Refining a nanobody against a Pseudomonas ABM domain

The target is an ABM domain-containing protein from Pseudomonas, and the sequence used here may be one domain of it. The binder is a nanobody of 119 residues.

Target sequence: MAKLVRSIIELETQMDESLHLEILLLLNNIKKNSPRCAGGTFKKNPSSGEWLIELVWYDAASMLAHFSSKSLQVLLKLLASRCSRLSFGEVSNTATLSCAASA

Starting nanobody: EVQLLESGGGLVQPGGSLRLSCAASGRIGSIYYMAWFRQAPGKERELVSEIFGNGSQGYADSVKGRFTISRDNSKNTLYLQMNSLKPEDTAVYYCNAIVYGGGRFTLYWGQGTLVTVSS

The predicted pose of the binder on its target:
């Protein structure tokens, strides 16, 4: 059984409506241009107040290609300018798909 | 963790030059992205120049042709050469970086260095 892989962006920012829309538009562009992306979520963690972007990929090669993509660079340029805290990477465990239905 | 330290700011006359440095120290695996931002009084922080790990570079239109970004990978140091300085370049200049380490890419900010362009 092929295992889905996840990429996660964690960010802390003073979120306003304009920034929220900008992020959503860039995420939609990523999903639209990445047919090997199975879905994703963008939500606030109510406990920590941080925002979490999860993208789910059909295979690791598609996720790694995304890390070098221009569409991610555009998103990261926005986030690097607006966030007090930002980290991202792959989730290294072999978890089942947990968030594709909510995207 | 990782610390970014800016230096090279100061007072300079219009038409003058300054070179800013941003030294990264700590547990650094590789650097994915580094950039210079600036914030003038009463204005929002804006991107000045950026460089990705693959060498791709960008500049704000207001500084193209006058500012040059470069990086010394052996010293984990980012530079900004600022020529033909104008009063509107007066700002606190900040470095930031996205650095890979401990299995994650993480953003770090410096504390800033003041550049004043005035006669």
């Amino acid at each position: 059984m092929a295992k889905l892989v996840r990429s996660i962006i964690e960010l802390e920012t003073q979120m306003d409506e304009s920034l929220h829309l900008e992020i959503l538009l860039l995420l939609n562009n990523i999903k639209k241009n990445s047919p090997r992306c199975a879905g994703g979520t963008f939500k606030k963690n109510p406990s920590s107040g941080e925002w979490l972007i999860e993208l789910v990929w059909y295979d690791a090669a598609s996720m790694l290609a995304h890390f070098s993509s221009k569409s991610l660079q555009v998103l990261l340029k926005l986030l690097a300018s607006r966030c007090s805290r930002l980290s991202f990477g792959e989730v290294s465990n072999t978890a089942t798909l947990s968030c594709a239905a909510s995207a | 963790e990782v610390q970014l330290l800016e230096s090279g700011g100061g007072l300079v006359q219009p038409g003058g030059s300054l070179r800013l440095s941003c030294a990264a120290s700590g547990r650094i695996g590789s650097i994915y992205y580094m950039a210079w931002f600036r914030q003038a009084p009463g204005k929002e922080r804006e991107l000045v120049s950026e460089i990705f790990g693959n060498g791709s570079q960008g500049y704000a239109d207001s500084v193209k042709g006058r500012f040059t970004i470069s990086r010394d990978n052996s010293k984990n140091t980012l530079y900004l050469q600022m020529n033909s300085l104008k009063p509107e370049d007066t700002a606190v200049y900040y470095c930031n970086a996205i650095v890979y380490g401990g299995g994650r890419f993480t953003l770090y900010w410096g504390q800033g260095t003041l550049v004043t362009v005035s006669s």

The site combines a helical stretch of the target, including F67, Q73, L76, K77, A80 and S81, with a strand running from S84 to G89 and with E10 on another strand. Numbering is sequential along each chain and follows no antibody scheme. All structures here are computer models, and all binding effects are predictions from those models rather than measurements.

Each variant is compared with the baseline, the best design so far, which is initially the starting nanobody. Substitutions are always in the binder.

The first variant is G29->S/Y32->G/F52->W/F105->Y. In CDR1, G29 has no lasting contact, while Y32 hydrogen-bonds to the backbone of target F67 and lies against L76 and F88. F52 in CDR2 rests on target Q73, and F105 in CDR3 meets target F88 through both packing and a backbone hydrogen bond. Predicted binding is much weaker, and no reliable binding mode emerges. Losing the Y32 side chain is a plausible cause, though the substitutions cannot be judged separately.

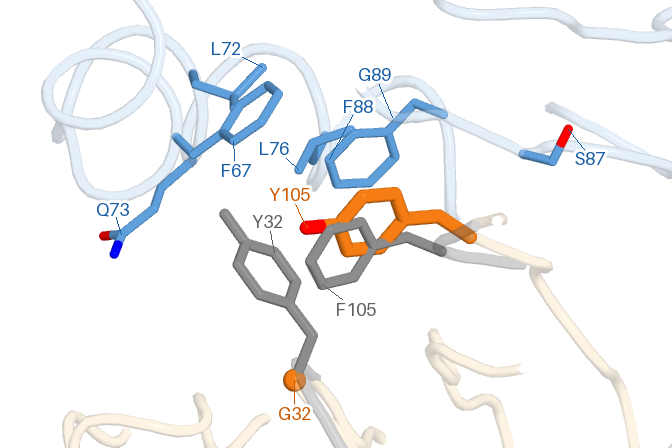
F105->Y and Y32->G overlaid on the baseline pose near target F67, L76 and F88, with old side chains in gray, new ones in orange and target residues in blue. Each close-up shows one of several predicted models, with close polar atoms joined by dashes; the text counts only contacts that most of the models share.

Next comes Y33->F/T106->G. Y33 in CDR1 grazes target A80, and T106 in CDR3 lies against target S87. The variant is a far poorer predicted binder, with no dependable placement on the target. Glycine may loosen the stretch of CDR3 that pairs with the target strand, although the missing Y33 hydroxyl could also matter.

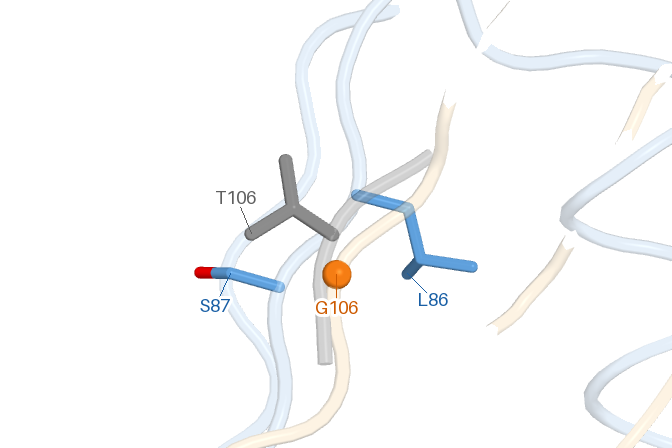
T106->G beside target L86 and S87.

Y33->T/F52->Y/R104->N/L107->Y reaches all three CDRs. Besides the residues facing target A80 and Q73, it replaces R104, which forms a salt bridge with target E10, hydrogen-bonds to S87 and leans on F88. It also replaces L107, which nestles against target A80 and L86 and pairs with the L86 backbone. The set is predicted to destabilize the complex severely, leaving its geometry uncertain. Asparagine lacks arginine's charge and reach, and tyrosine may crowd the leucine's space.

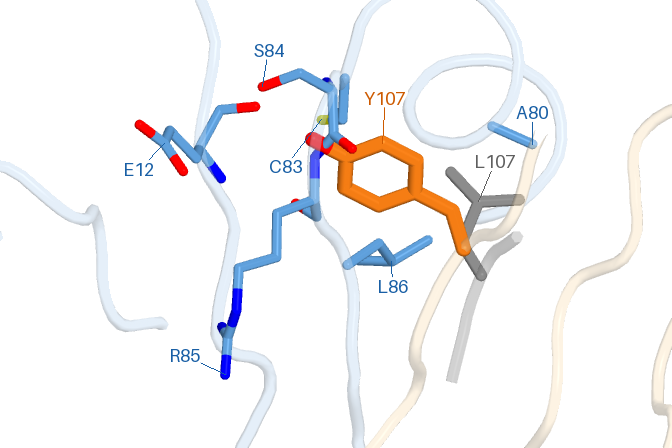
L107->Y overlaid on the baseline pose near target A80, C83 and L86.

L107->V tests that leucine alone, shortening the side chain that meets target A80 and L86. Predicted binding is again much weaker, and the model finds no convincing pose. Valine is also hydrophobic, but it branches closer to the backbone and probably cannot fill the same space between helix and strand.

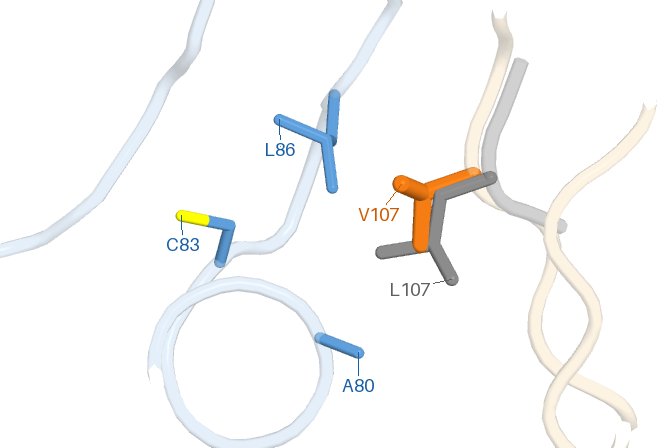
L107->V overlaid on the baseline pose near target A80, C83 and L86.

Y33->D/F105->I puts an acid in place of the ring that skims target A80, and an aliphatic group in place of the ring on target F88. The result is a much poorer predicted binder with no trustworthy pose. A charge beside alanine could be costly, as could the loss of aromatic packing.

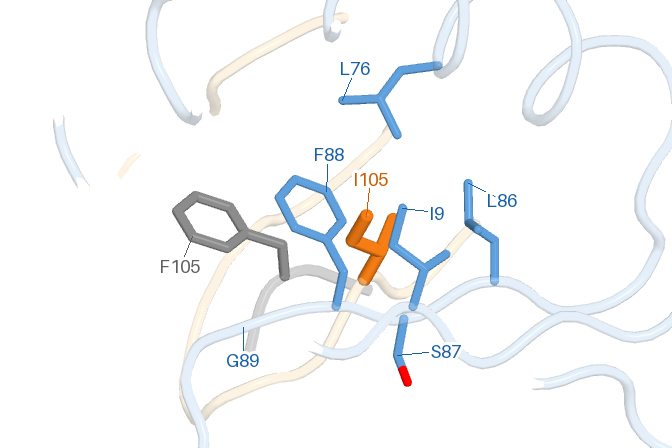
F105->I overlaid on the baseline pose near target L86, F88 and G89.

F105->I by itself isolates the residue that packs and pairs with target F88. It is predicted to destabilize the complex greatly, and the binding mode is again unresolved. This substitution could therefore account for the previous result unaided. Isoleucine can make the same backbone hydrogen bond, so the likely loss is the broad, flat surface of the ring.

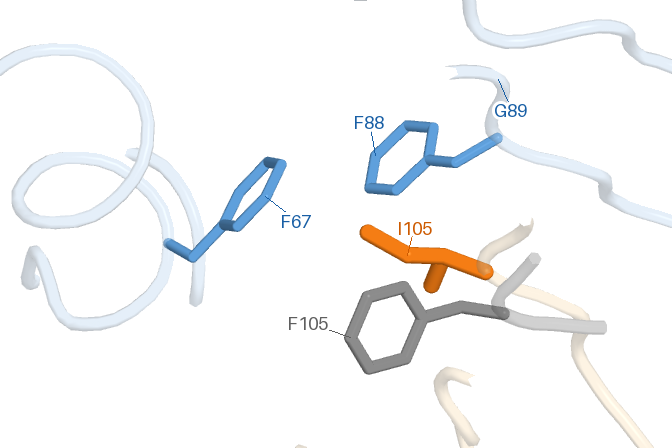
F105->I near target F67, F88 and G89.

F105->W/T106->Q enlarges the ring on target F88 and lengthens the neighbor that rests on S87. Predicted binding is stronger, and this variant becomes the baseline. W105 keeps the packing and backbone bond with F88, while Q106 only brushes target L86 and S87. The larger ring may cover F88 better, but the contacts show no clear gain and neither substitution is tested alone.

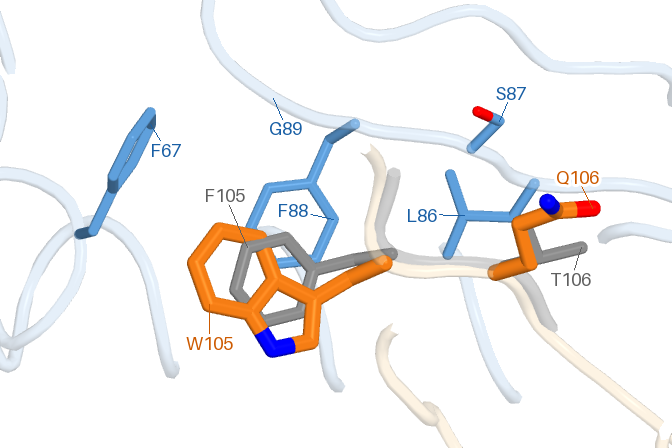
F105->W and T106->Q along target L86, S87 and F88.

Y33->W replaces a CDR1 tyrosine that, in this baseline, lightly touches target K77 and A80. The substitution is predicted to stabilize the complex and is carried forward. W33 packs against both residues, and binder framework residues F37 and W109 now reach A80 too. The indole probably fills space that tyrosine left open, covering the alanine and the hydrocarbon part of the lysine.

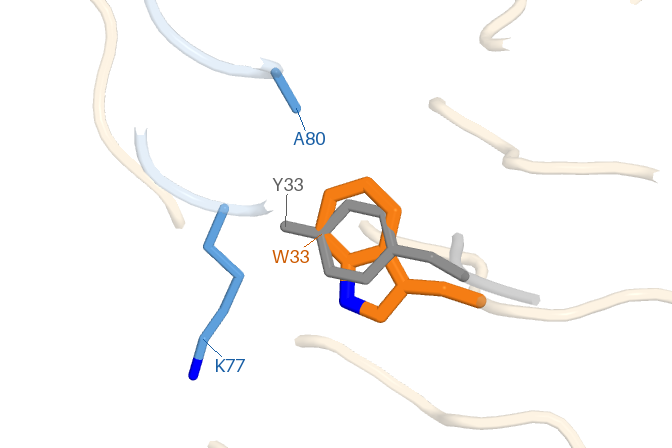
Y33->W beside target K77 and A80.

E50->W exchanges a CDR2 glutamate that lies against target K77 and forms a salt bridge with it. The variant is a better predicted binder and takes over as the baseline. W50 packs on K77 without the bridge. Binder Y32, W33 and F52 gain contacts with target Q73, L76 and K77, respectively, while W109 leaves A80. An exposed salt bridge often contributes little because water competes for both charges, so aromatic cover for the lysine may be worth more.

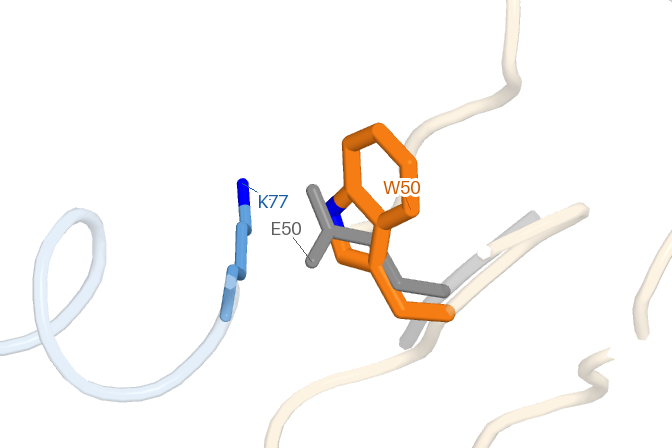
E50->W beside target K77.

In Y32->S/F52->L/G103->A/L107->M, Y32 gives up a ring that touches target Q73, L76 and F88 and bonds to the F67 backbone. F52 lies on target Q73 and K77, G103 is just within reach of E90, and L107 sits against A80 and L86. Predicted binding is far weaker, with no well-defined pose. Removing two rings from the helical face while reshaping position 107 probably sacrifices too much packing.

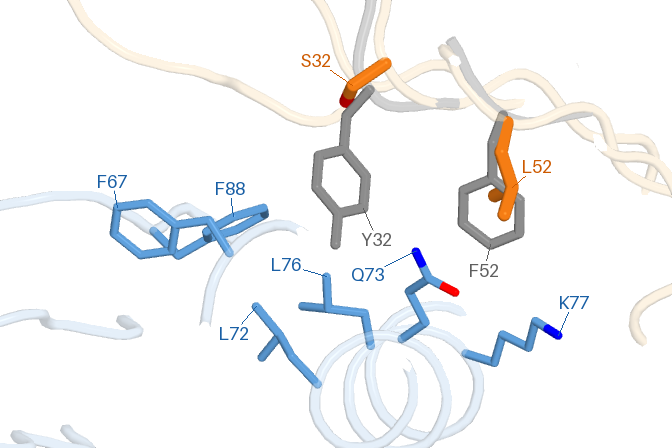
Y32->S and F52->L overlaid on the baseline pose near target F67, Q73, L76, K77 and F88.

W50->Q/F52->Y/R104->T/L107->D alters the rings over target K77 and Q73, the arginine bridging to E10, and the leucine against A80 and L86. This is a much poorer predicted binder, and it docks differently. Y52 now meets target L21, D107 hydrogen-bonds to N28, T104 skims G40 and T41, and Q50 has no consistent partner. The move suggests that the original site no longer suits the binder, so these new contacts are no sign of progress.

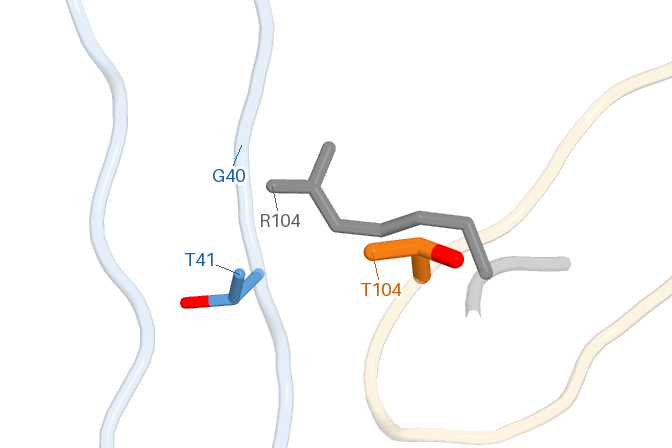
R104->T near target G40 and T41, with the baseline binder superimposed on the variant.

F52->W/G103->Y/R104->N/L107->H revisits the ring on target Q73 and K77, the glycine near E90, the arginine paired with E10, and the leucine on A80 and L86. The combination is predicted to destabilize the complex substantially. W52 and Y103 keep much the same contacts as their predecessors, but N104 loses the salt bridge and only grazes target S87 to G89. H107 stays paired with target L86 and adds contact with R85 and a bond to the S84 backbone, yet leaves A80. Binder W33 also slips off L76. The added polar contact apparently cannot offset the lost charge pair and packing.

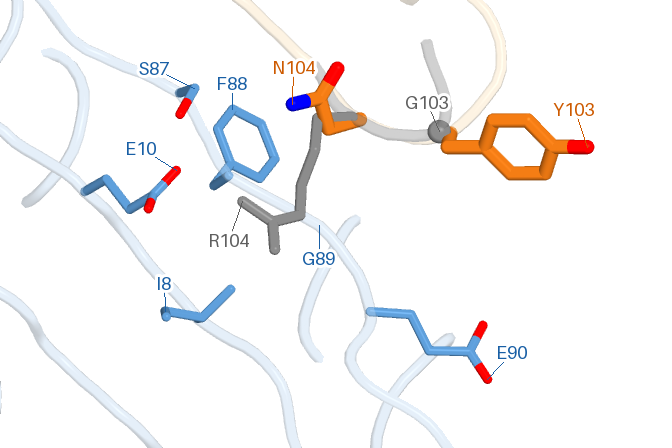
R104->N and G103->Y near target E10, F88, G89 and E90.

N54->D/S56->N/W105->Y/Q106->T changes two CDR2 residues with no regular target contact, the ring on target F88, and the glutamine that brushes L86 and S87. Predicted binding is stronger, making this the new baseline. D54 and N56 both hydrogen-bond to target Q73, while Y105 and T106 preserve the contacts at their positions. Binder N96 bonds to the target A80 backbone and R104 to S87, though Y32, W33 and F37 lose their contacts with Q73, L76 and A80, respectively. Polar partners for the Q73 amide are an attractive explanation, but the credit belongs to the whole set.

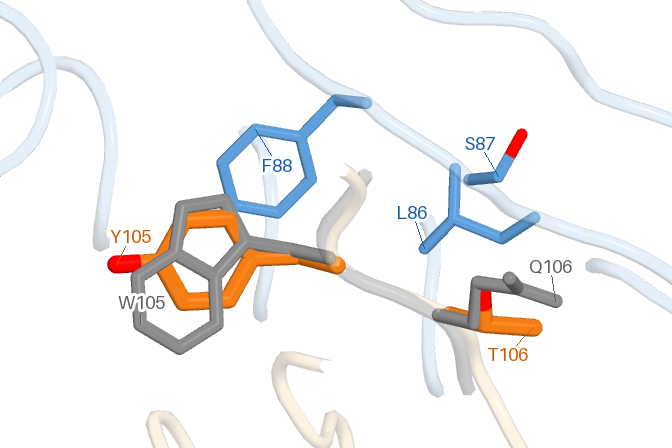
W105->Y and Q106->T along target L86, S87 and F88.

W50->E/F52->W/G53->S/Y100->F returns glutamate to the position on target K77, enlarges the ring on Q73, and changes two residues with no stable contact. The variant is a poorer predicted binder. The K77 salt bridge returns, W52 covers Q73 and K77, and binder F37 and W109 regain A80. However, W33 leaves K77, and D54 and N56 lose their bonds to Q73. This agrees with the earlier preference for tryptophan at 50, though the other CDR2 substitutions may contribute.

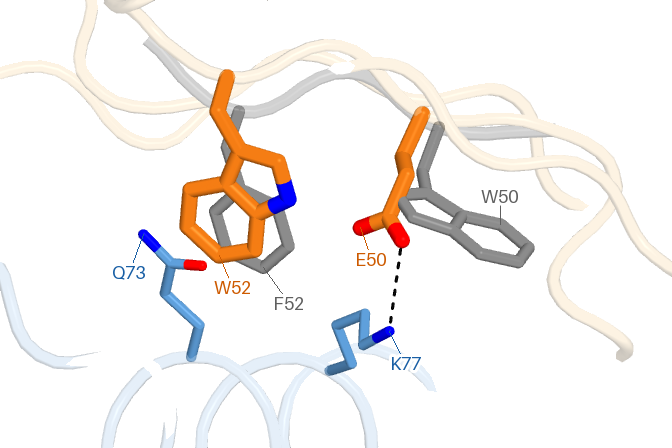
F52->W and W50->E beside target Q73 and K77.

Y105->F removes only the hydroxyl from the ring on target F88. Predicted binding is essentially unchanged, and the baseline keeps Y105. Phenylalanine makes the same packing contact and backbone bond, suggesting that the ring matters and the hydroxyl adds little.

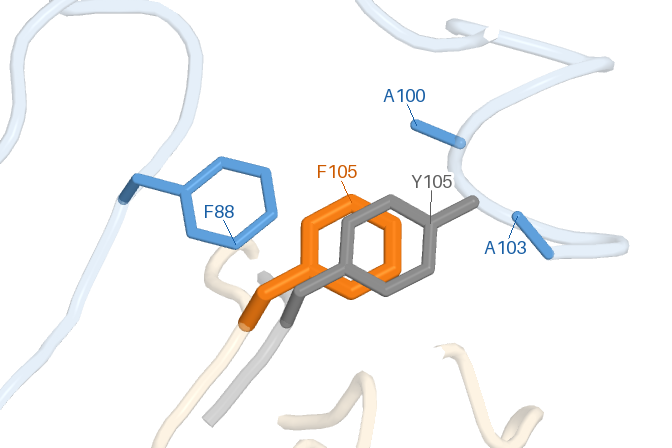
Y105->F near target F88, A100 and A103.

F52->Q replaces the ring resting on target Q73 with an amide. The substitution is predicted to destabilize the complex sharply. Q52 both touches and hydrogen-bonds to Q73, but D54 and N56 lose their bonds to it, and binder R104 loses its bond to S87 while gaining contact with G89. The phenyl ring may hold Q73 and the CDR2 loop in an arrangement that a flexible glutamine cannot support.

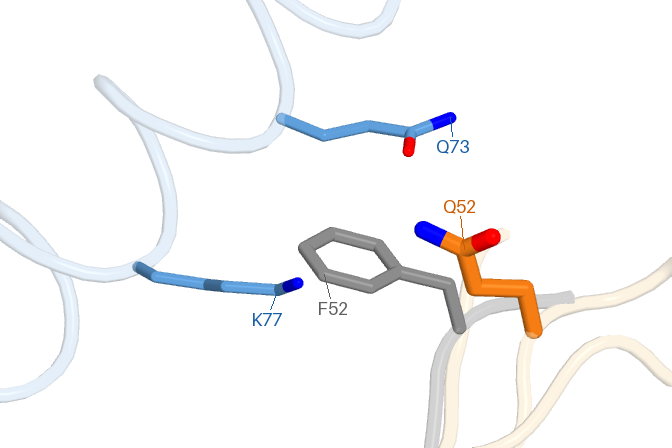
F52->Q beside target Q73 and K77.

The best design overall carries Y33->W/E50->W/N54->D/S56->N/F105->Y, with position 106 back at its original threonine. Its modelled interface is well defined, and its predicted binding is much stronger than that of the starting nanobody.

Final nanobody: EVQLLESGGGLVQPGGSLRLSCAASGRIGSIYWMAWFRQAPGKERELVSWIFGDGNQGYADSVKGRFTISRDNSKNTLYLQMNSLKPEDTAVYYCNAIVYGGGRYTLYWGQGTLVTVSS

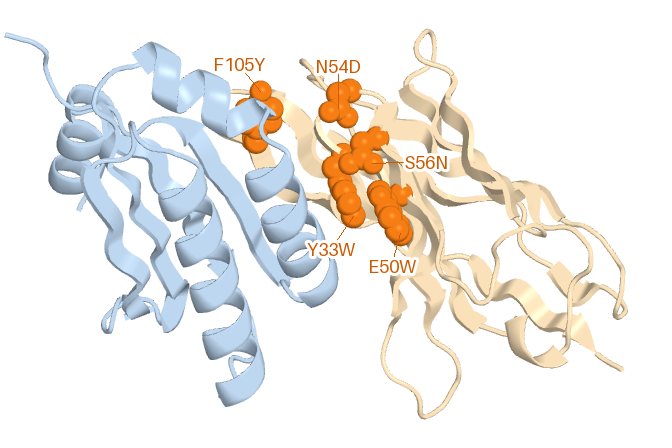
The whole final complex, with the target in pale blue, the binder in pale orange and side chains that differ from the start as orange spheres.

Along the target strand, the predictions favor backbone pairing through binder positions 105 and 107, with an aromatic ring at 105 against target F88 and leucine at 107 against A80 and L86. They also support keeping binder R104 for target E10 and Y32 for F67, L76 and F88, although those two are only ever replaced alongside other residues.

On the helical face, the predictions favor tryptophans at binder positions 33 and 50 over target K77, with W33 also covering A80. Target Q73 appears best served by phenylalanine at 52, accompanied by small polar partners such as D54 and N56. The models argue against isoleucine at 105, valine at 107 and glutamine at 52, and more broadly against giving up well-fitted packing here for a salt bridge or an isolated hydrogen bond.